# Mutating a minibinder against a DUF465 protein

The target was a DUF465 domain-containing protein from Aurantimonadaceae.

Target sequence: MPICLLSMTMKEEEMIVERKALKLRERMNKLTDRKAQIERRIVEEMRRPLPDSVRLATLKRLRLRMKDEVAAIGRQLRPRLPRPSQPSFS

Starting binder: QDDIEDKIFELIERLVDLADRVPPDQAHQIYKNIEQLLQAIDEDEDDDTSETITSILSSLSSFIKEISDDNDDANDIITLIIIIL

Predicted complex (target, then binder):
């Protein structure tokens, strides 16, 4: 019956969307773990008698990039976007 | 594209771990290479960016081979560089 075929097609689309969301969540979890590791290394380096400024700058840059990637993934996991319906405020 | 950046960040994570196990001057050089990779990634909208990343990875591979003999972590890093290239 056509209803059964339509139901299978909708399930295939739902599986594709679910697979993409799962991959995004896995990437977000991976980035969160990497960020935690980077934060520990920043703290450890700052506690050394002679912190290496290149190490600190690089680790802080990695932390910032991972934060930005997590935010970007979060936006991809939210299918509704804020409406840009307001005119200019100034 | 995103897979390549994910592999580069996996490489960076391994490089950070290796830097903990090498002398300070070698660790410093590893972090300079990481900074160069991050700069190249941030400018990756140019076709020349891929050539820049390739040059950085080739130099890094040579450096890692020199400072780590017969080390599984170094071999994993070199293998990951080959996969990216």
């Amino acid at each position: 019956m056509p209803i059964c075929l339509l139901s299978m097609t909708m399930k295939e689309e739902e599986m594709i969307v679910e697979r993409k969301a799962l991959k995004l969540r896995e990437r977000m979890n991976k980035l969160t773990d990497r960020k935690a590791q980077i934060e520990r290394r920043i703290v450890e380096e700052m506690r050394r008698p002679l912190p290496d400024s290149v190490r600190l700058a690089t680790l802080k840059r990695l932390r910032l990039r991972m934060k930005d990637e997590v935010a970007a993934i979060g936006r991809q996991l939210r299918p509704r976007l804020p409406r840009p319906s307001q005119p200019s405020f100034s | 594209q995103d897979d390549i950046e994910d592999k580069i960040f996996e490489l960076i994570e391994r490089l950070v771990d290796l830097a903990d196990r090498v002398p300070p001057d070698q660790a410093h050089q590893i972090y300079k290479n990481i900074e160069q990779l991050l700069q190249a990634i941030d400018e990756d909208e140019d076709d020349d960016t891929s050539e820049t990343i390739t040059s950085i990875l080739s130099s890094l591979s040579s450096f890692i081979k020199e400072i780590s003999d017969d080390n599984d972590d170094a071999n994993d890093i070199i293998t990951l560089i080959i996969i990216i290239l």

All structures and outcomes here were computed, and none was confirmed by experiment.

## Glu5 to Pro and His28 to Asn

Binder Glu5, in helix 1, formed a salt bridge with target Arg65. Binder His28, in helix 2, hydrogen-bonded to target Asp52 and touched Val54. Modeling suggested that, with Pro and Asn in their places, the binder lost much of its affinity. No reliable pose emerged, possibly because proline disrupts helices, though either mutation could have been responsible. The starting design remained the reference, the best design so far.

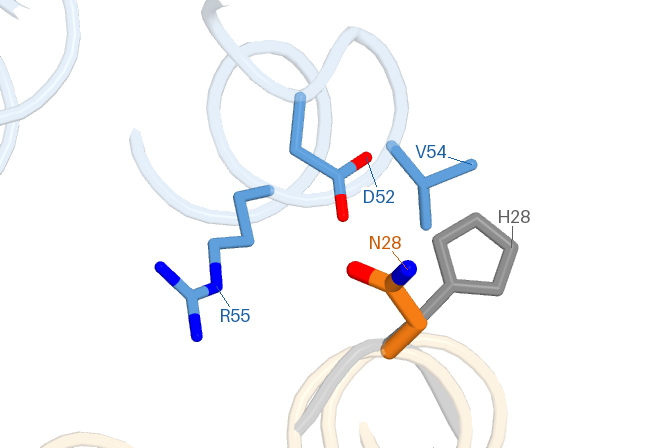
His28 to Asn, overlaid on the earlier pose near target Asp52, Val54 and Arg55, with the old side chain gray, the new one orange and the target blue. Each close-up shows one of several predicted models, with close polar atoms joined by dashes; some don't hold up in repeat predictions, and the text doesn't count them.

## Asp17 to Thr and Tyr31 to Phe

Binder Asp17 paired with target Arg41, while binder Tyr31 lay against target Arg55, Thr58 and Leu59. Honestly, this mutant looked like a step backward in the prediction, and it was dropped. Phe31 kept the packing, but Thr17 offered only a hydrogen bond, so the lost charge pair may have contributed.

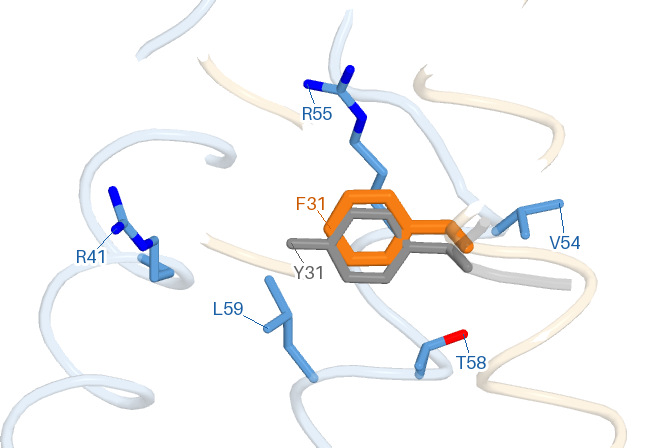
Tyr31 to Phe, with target Arg41, Val54, Arg55, Thr58 and Leu59.

## Glu10 to Lys and Ile12 to Leu

In binder helix 1, Glu10 grazed target Arg34 and Ile12 rested on target Leu62. The modeled interface after these mutations was plausibly far less stable, and neither was kept. The binder found no dependable placement. Lysine may have been repelled by the arginine, but its effect was not isolated.

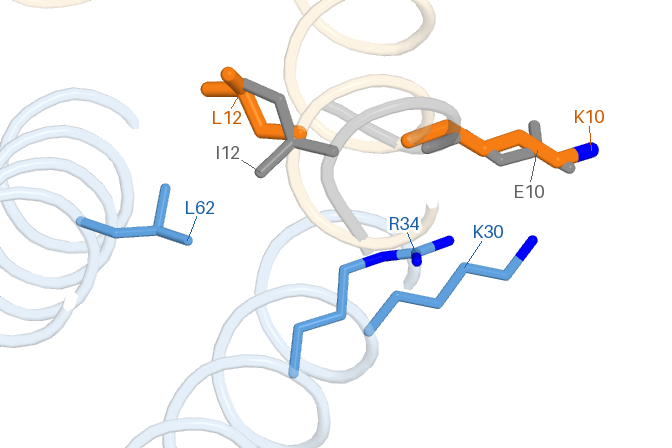
Ile12 to Leu and Glu10 to Lys, with target Lys30, Arg34 and Leu62.

## Ile12 to Ser

Binder Ile12, the bulky neighbor of target Leu62, was next changed alone. Modeling suggested a large gain in affinity, and this variant became the reference. Ser12 still touched Leu62, while binder Asp2 and Asp6 now reached target Arg27, and binder Val16 and Asp20 left target Arg41. The smaller side chain may have let helix 1 settle into a better position.

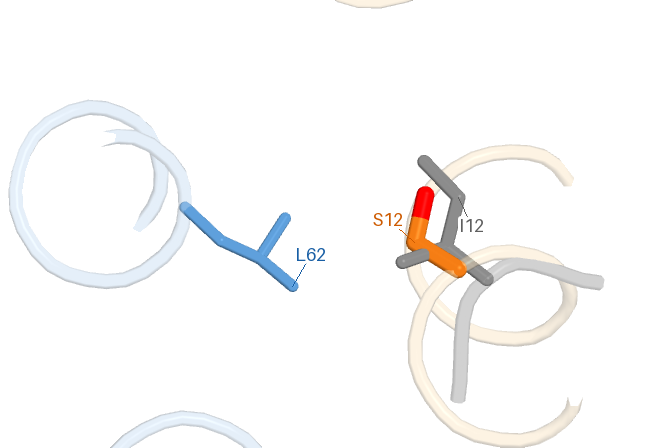
Ile12 to Ser, beside target Leu62.

## His28 to Gln and Tyr31 to Phe

Binder His28 hydrogen-bonded to target Asp52, and binder Tyr31 to target Arg55, with both touching target Val54. The mutant looked like a wash in the prediction, so the reference stood. Gln28 made no lasting contact, while Phe31 packed against target Arg55, Thr58 and Leu59. The lost hydrogen bonds were apparently dispensable or compensated for.

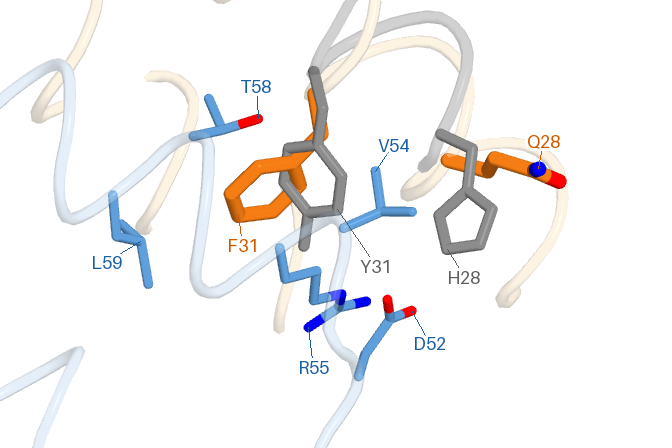
Tyr31 to Phe and His28 to Gln, with target Asp52, Val54, Arg55, Thr58 and Leu59.

## Ile34 to Val

Binder Ile34, in helix 2, leaned on target Thr58. With valine there, the computed interface was plausibly much less stable, and isoleucine stayed. Val34 still met Thr58, but binder Asp2 and Glu5 lost contacts with target Arg27. Removing a methyl group perhaps changed how the helices sat.

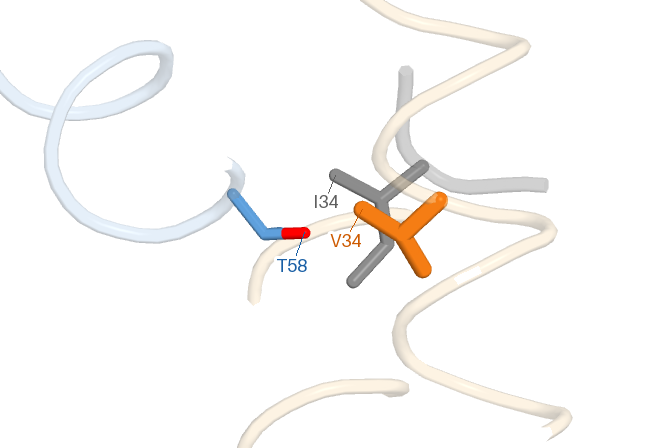
Ile34 to Val, beside target Thr58.

## Glu35 to Lys

Binder Glu35, in helix 2, hydrogen-bonded to target Thr58. Modeling suggested that the binder retained its affinity after the charge reversal, which was not adopted. Lys35 only brushed target Val54 and Thr58, implying that the position did not need an acid.

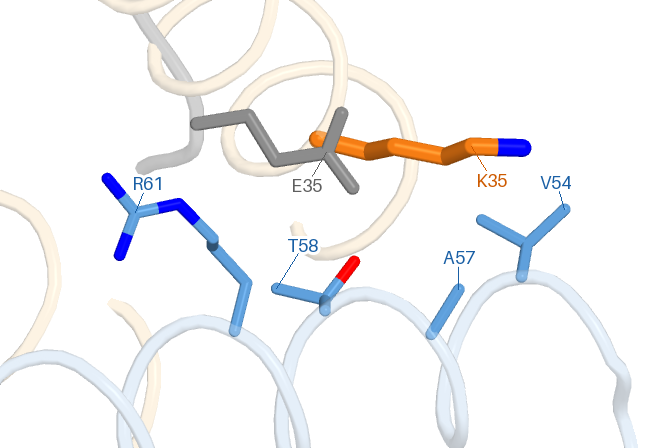
Glu35 to Lys, with target Val54, Ala57, Thr58 and Arg61.

## Asp6 to Trp and Tyr31 to Asn

Binder Asp6 formed a salt bridge with target Arg27, and binder Tyr31 covered target Val54, Arg55 and Thr58. This mutant looked like a major predicted setback and was discarded. Modeling gave no trustworthy pose. Losing the charge, the ring at position 31 or both could have been the cause.

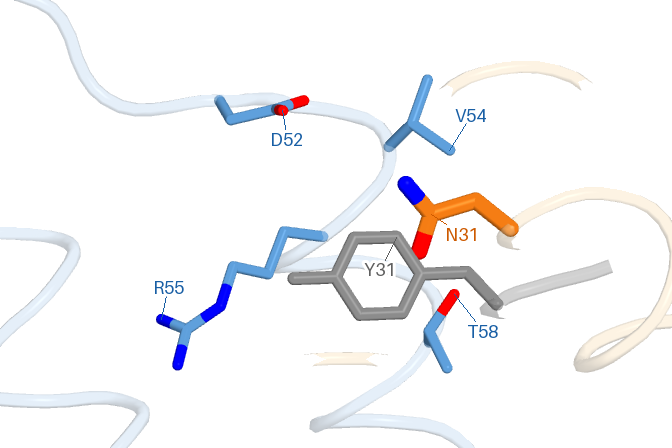
Tyr31 to Asn, with target Asp52, Val54, Arg55 and Thr58.

## Asp42 to Ala

Binder Asp42, in helix 2, paired with target Arg65. The predicted interface with alanine was far less stable, so aspartate stayed. Ala42 held no contact with the target, suggesting that the salt bridge had anchored this end of the helix.

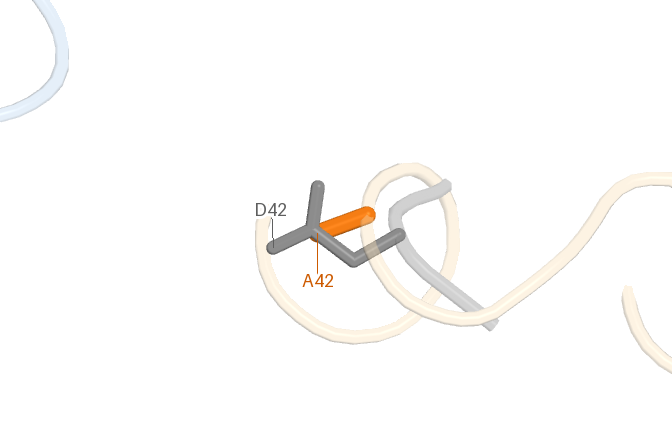
Asp42 to Ala, with the old binder overlaid on the new pose and no target residue near enough to draw.

## Glu10 to Trp and Glu13 to Trp

Both binder glutamates formed salt bridges from helix 1 to target Arg34. Modeling suggested a steep loss of affinity, and the variant was rejected. Trp10 lay against Arg34, and Trp13 against target Gln37 and Ile38. Aromatic packing seemed a poor substitute for charge pairing here.

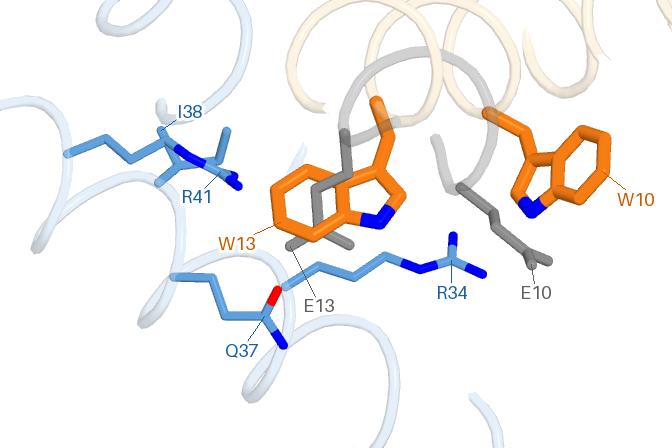
Glu13 to Trp and Glu10 to Trp, with target Arg34, Gln37, Ile38 and Arg41.

## Glu35 to Asp

This mutation shortened binder Glu35, the hydrogen-bond partner of target Thr58. Honestly, the prediction looked like a draw, and the reference was unchanged. Asp35 gained a salt bridge with target Arg61, perhaps offset by losses elsewhere, including binder His28's bond to target Asp52.

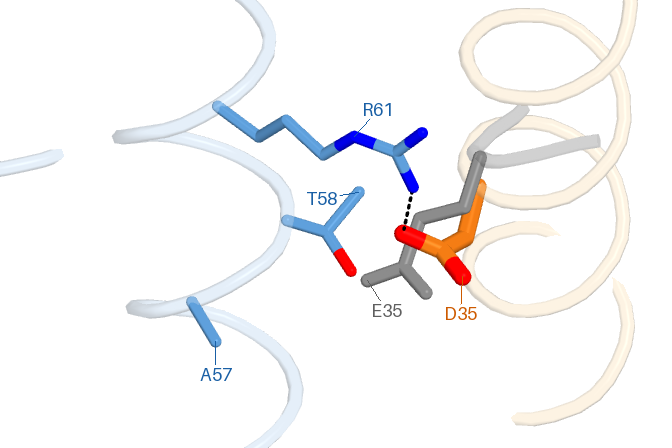
Glu35 to Asp, with target Ala57, Thr58 and Arg61.

## Glu10 to Trp and Val16 to Asp

Binder Glu10 paired with target Arg34, and binder Val16 touched target Leu59. The modeled interface was plausibly much weaker afterward, and both mutations were dropped. Trp10 packed against Arg34, while Asp16 bridged target Arg41 and Arg55. Those new charge pairs apparently could not replace the original salt bridge and hydrophobic contact.

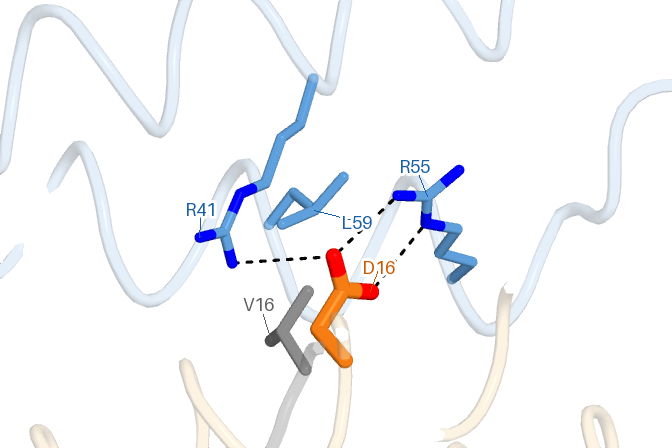
Val16 to Asp, with target Arg41, Arg55 and Leu59.

## Ser12 to Ile and Tyr31 to Gln

Binder Ser12 sat against target Leu62, and binder Tyr31 against target Val54, Arg55 and Thr58. Modeling suggested that affinity fell sharply, so the reference stood. No convincing pose was found. Restoring isoleucine undid the earlier gain, which left glutamine's own effect uncertain.

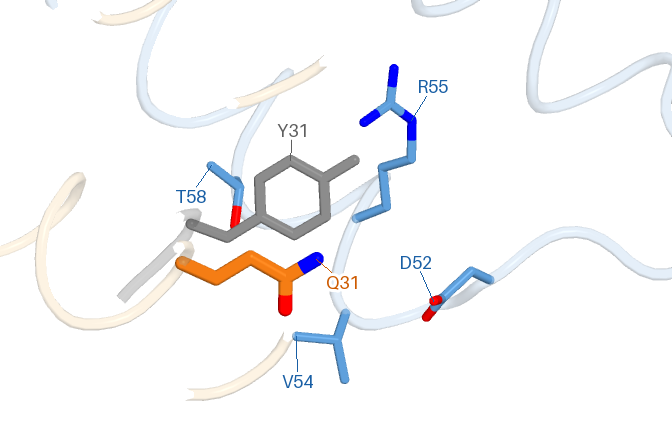
Tyr31 to Gln, with target Asp52, Val54, Arg55 and Thr58.

## Val16 to Ile and Glu35 to Asn

Binder Val16 contacted target Leu59, and binder Glu35 hydrogen-bonded to target Thr58. This mutant looked like an improvement in the prediction and became the reference. Both new residues kept the same partners, so the contacts did not explain the gain. Isoleucine may have fitted Leu59 more snugly, but neither mutation was tested alone.

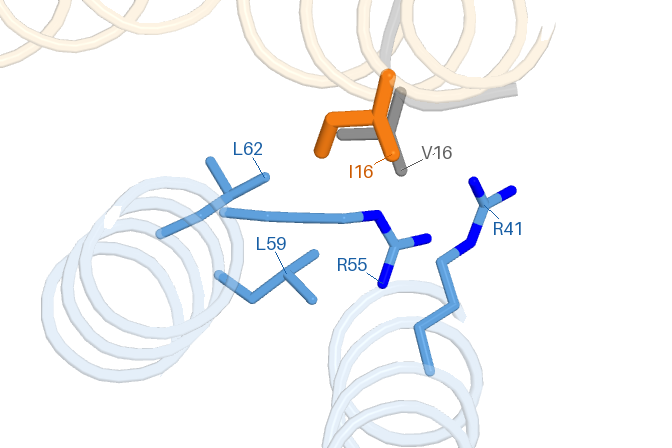
Val16 to Ile, with target Arg41, Arg55, Leu59 and Leu62.

## Glu10 to Leu and Glu13 to Ile

Binder Glu10 now only skimmed target Arg34, while binder Glu13 formed a salt bridge with it. The computed interface was plausibly far less stable after the swap, which was not kept. Leu10 packed against Arg34, and Ile13 against target Ile38. As with the tryptophans, nonpolar replacements seemed ill suited to this charged patch.

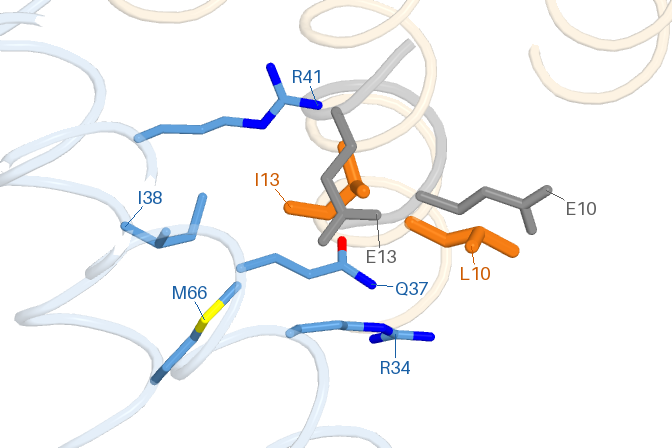
Glu13 to Ile and Glu10 to Leu, with target Arg34, Gln37, Ile38, Arg41 and Met66.

## Asp6 to Pro and Asp20 to Glu

In helix 1, binder Asp6 paired with target Arg27, and binder Asp20 with target Arg55. Modeling suggested a large drop in affinity, and the variant was set aside. Glu20 switched to target Arg41, while Pro6 made no stable contact. Binder Asp2 and Glu5 also lost contacts with Arg27, perhaps because proline distorted the helix.

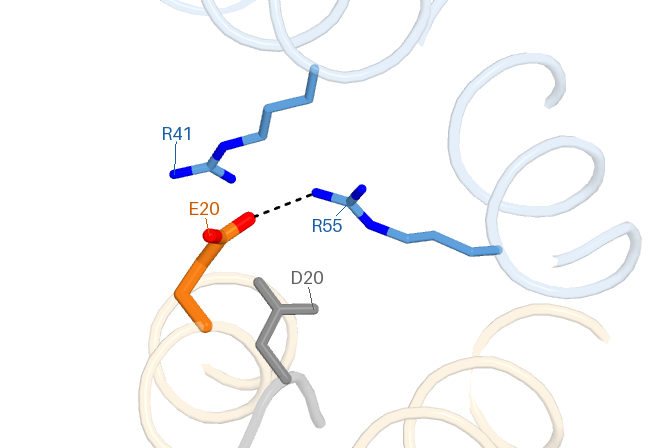
Asp20 to Glu, with target Arg41 and Arg55.

## Asp47 to Glu and Lys65 to Asn

Neither binder Asp47, in a loop, nor binder Lys65, in helix 3, consistently touched the target. The mutant looked like a wash in the model and was not adopted. The replacements also stayed off the interface, which probably explained the result.

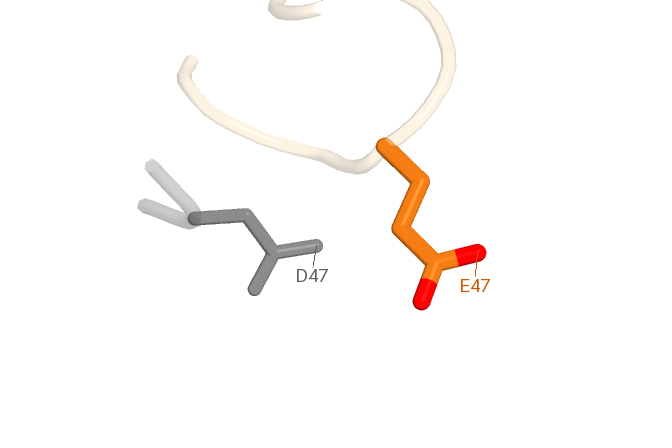
Asp47 to Glu, with the old binder overlaid on the new pose and no target residue within drawing range.

## Asp2 to Asn and Asp17 to Met

Binder Asp2 paired with target Arg27 but sat near the like-charged target Glu69. Binder Asp17 paired with target Arg41. The predicted interface was plausibly as stable as before, and the reference stood. Asn2 and Met17 hardly reached their arginines, but relief of the Glu69 repulsion may have compensated.

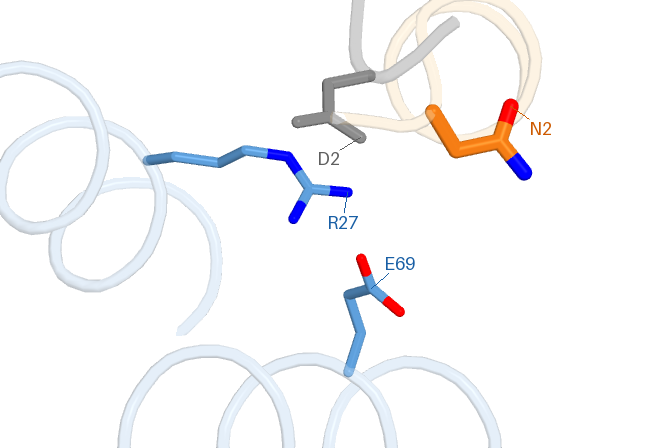
Asp2 to Asn, with target Arg27 and Glu69.

## The final design and what the target wants

The best design carried Ile12 to Ser, Val16 to Ile and Glu35 to Asn. It had a confidently modeled interface and was predicted to bind far better than the start.

Final binder: QDDIEDKIFELSERLIDLADRVPPDQAHQIYKNINQLLQAIDEDEDDDTSETITSILSSLSSFIKEISDDNDDANDIITLIIIIL

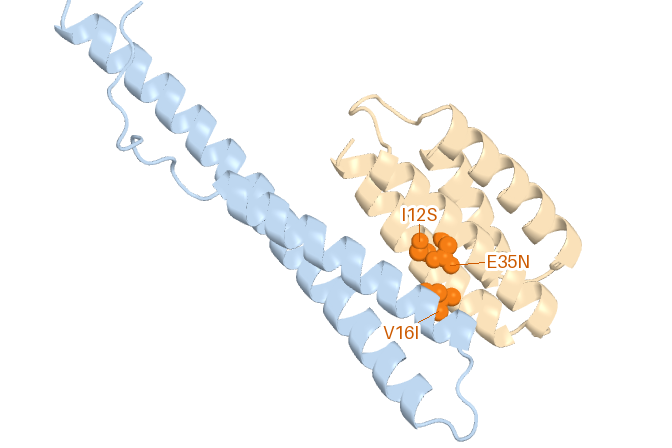
The final complex, with the target pale blue, the binder pale orange and the mutated side chains as orange spheres.

The predictions favored a fitted, mostly nonpolar center. On the binder, that meant small Ser12 against target Leu62, Ile16 against target Leu59, and Ile34 rather than valine against target Thr58. An aromatic ring at binder position 31 suited target Arg55 and Thr58. Binder Phe9 and Leu38 also packed around target Leu62 but were never varied.

Around that center, the predictions favored acids facing the target's arginines, most clearly binder Asp42 opposite Arg65. Evidence for binder Asp6 at target Arg27, and Glu10 and Glu13 near target Arg34, came only from paired mutations. Binder position 35 tolerated varied polar side chains.

The models argued against isoleucine at binder position 12 and, less certainly, against proline in helix 1, charge at position 16 and nonpolar residues at positions 10 and 13. New salt bridges alone did not guarantee better predicted binding.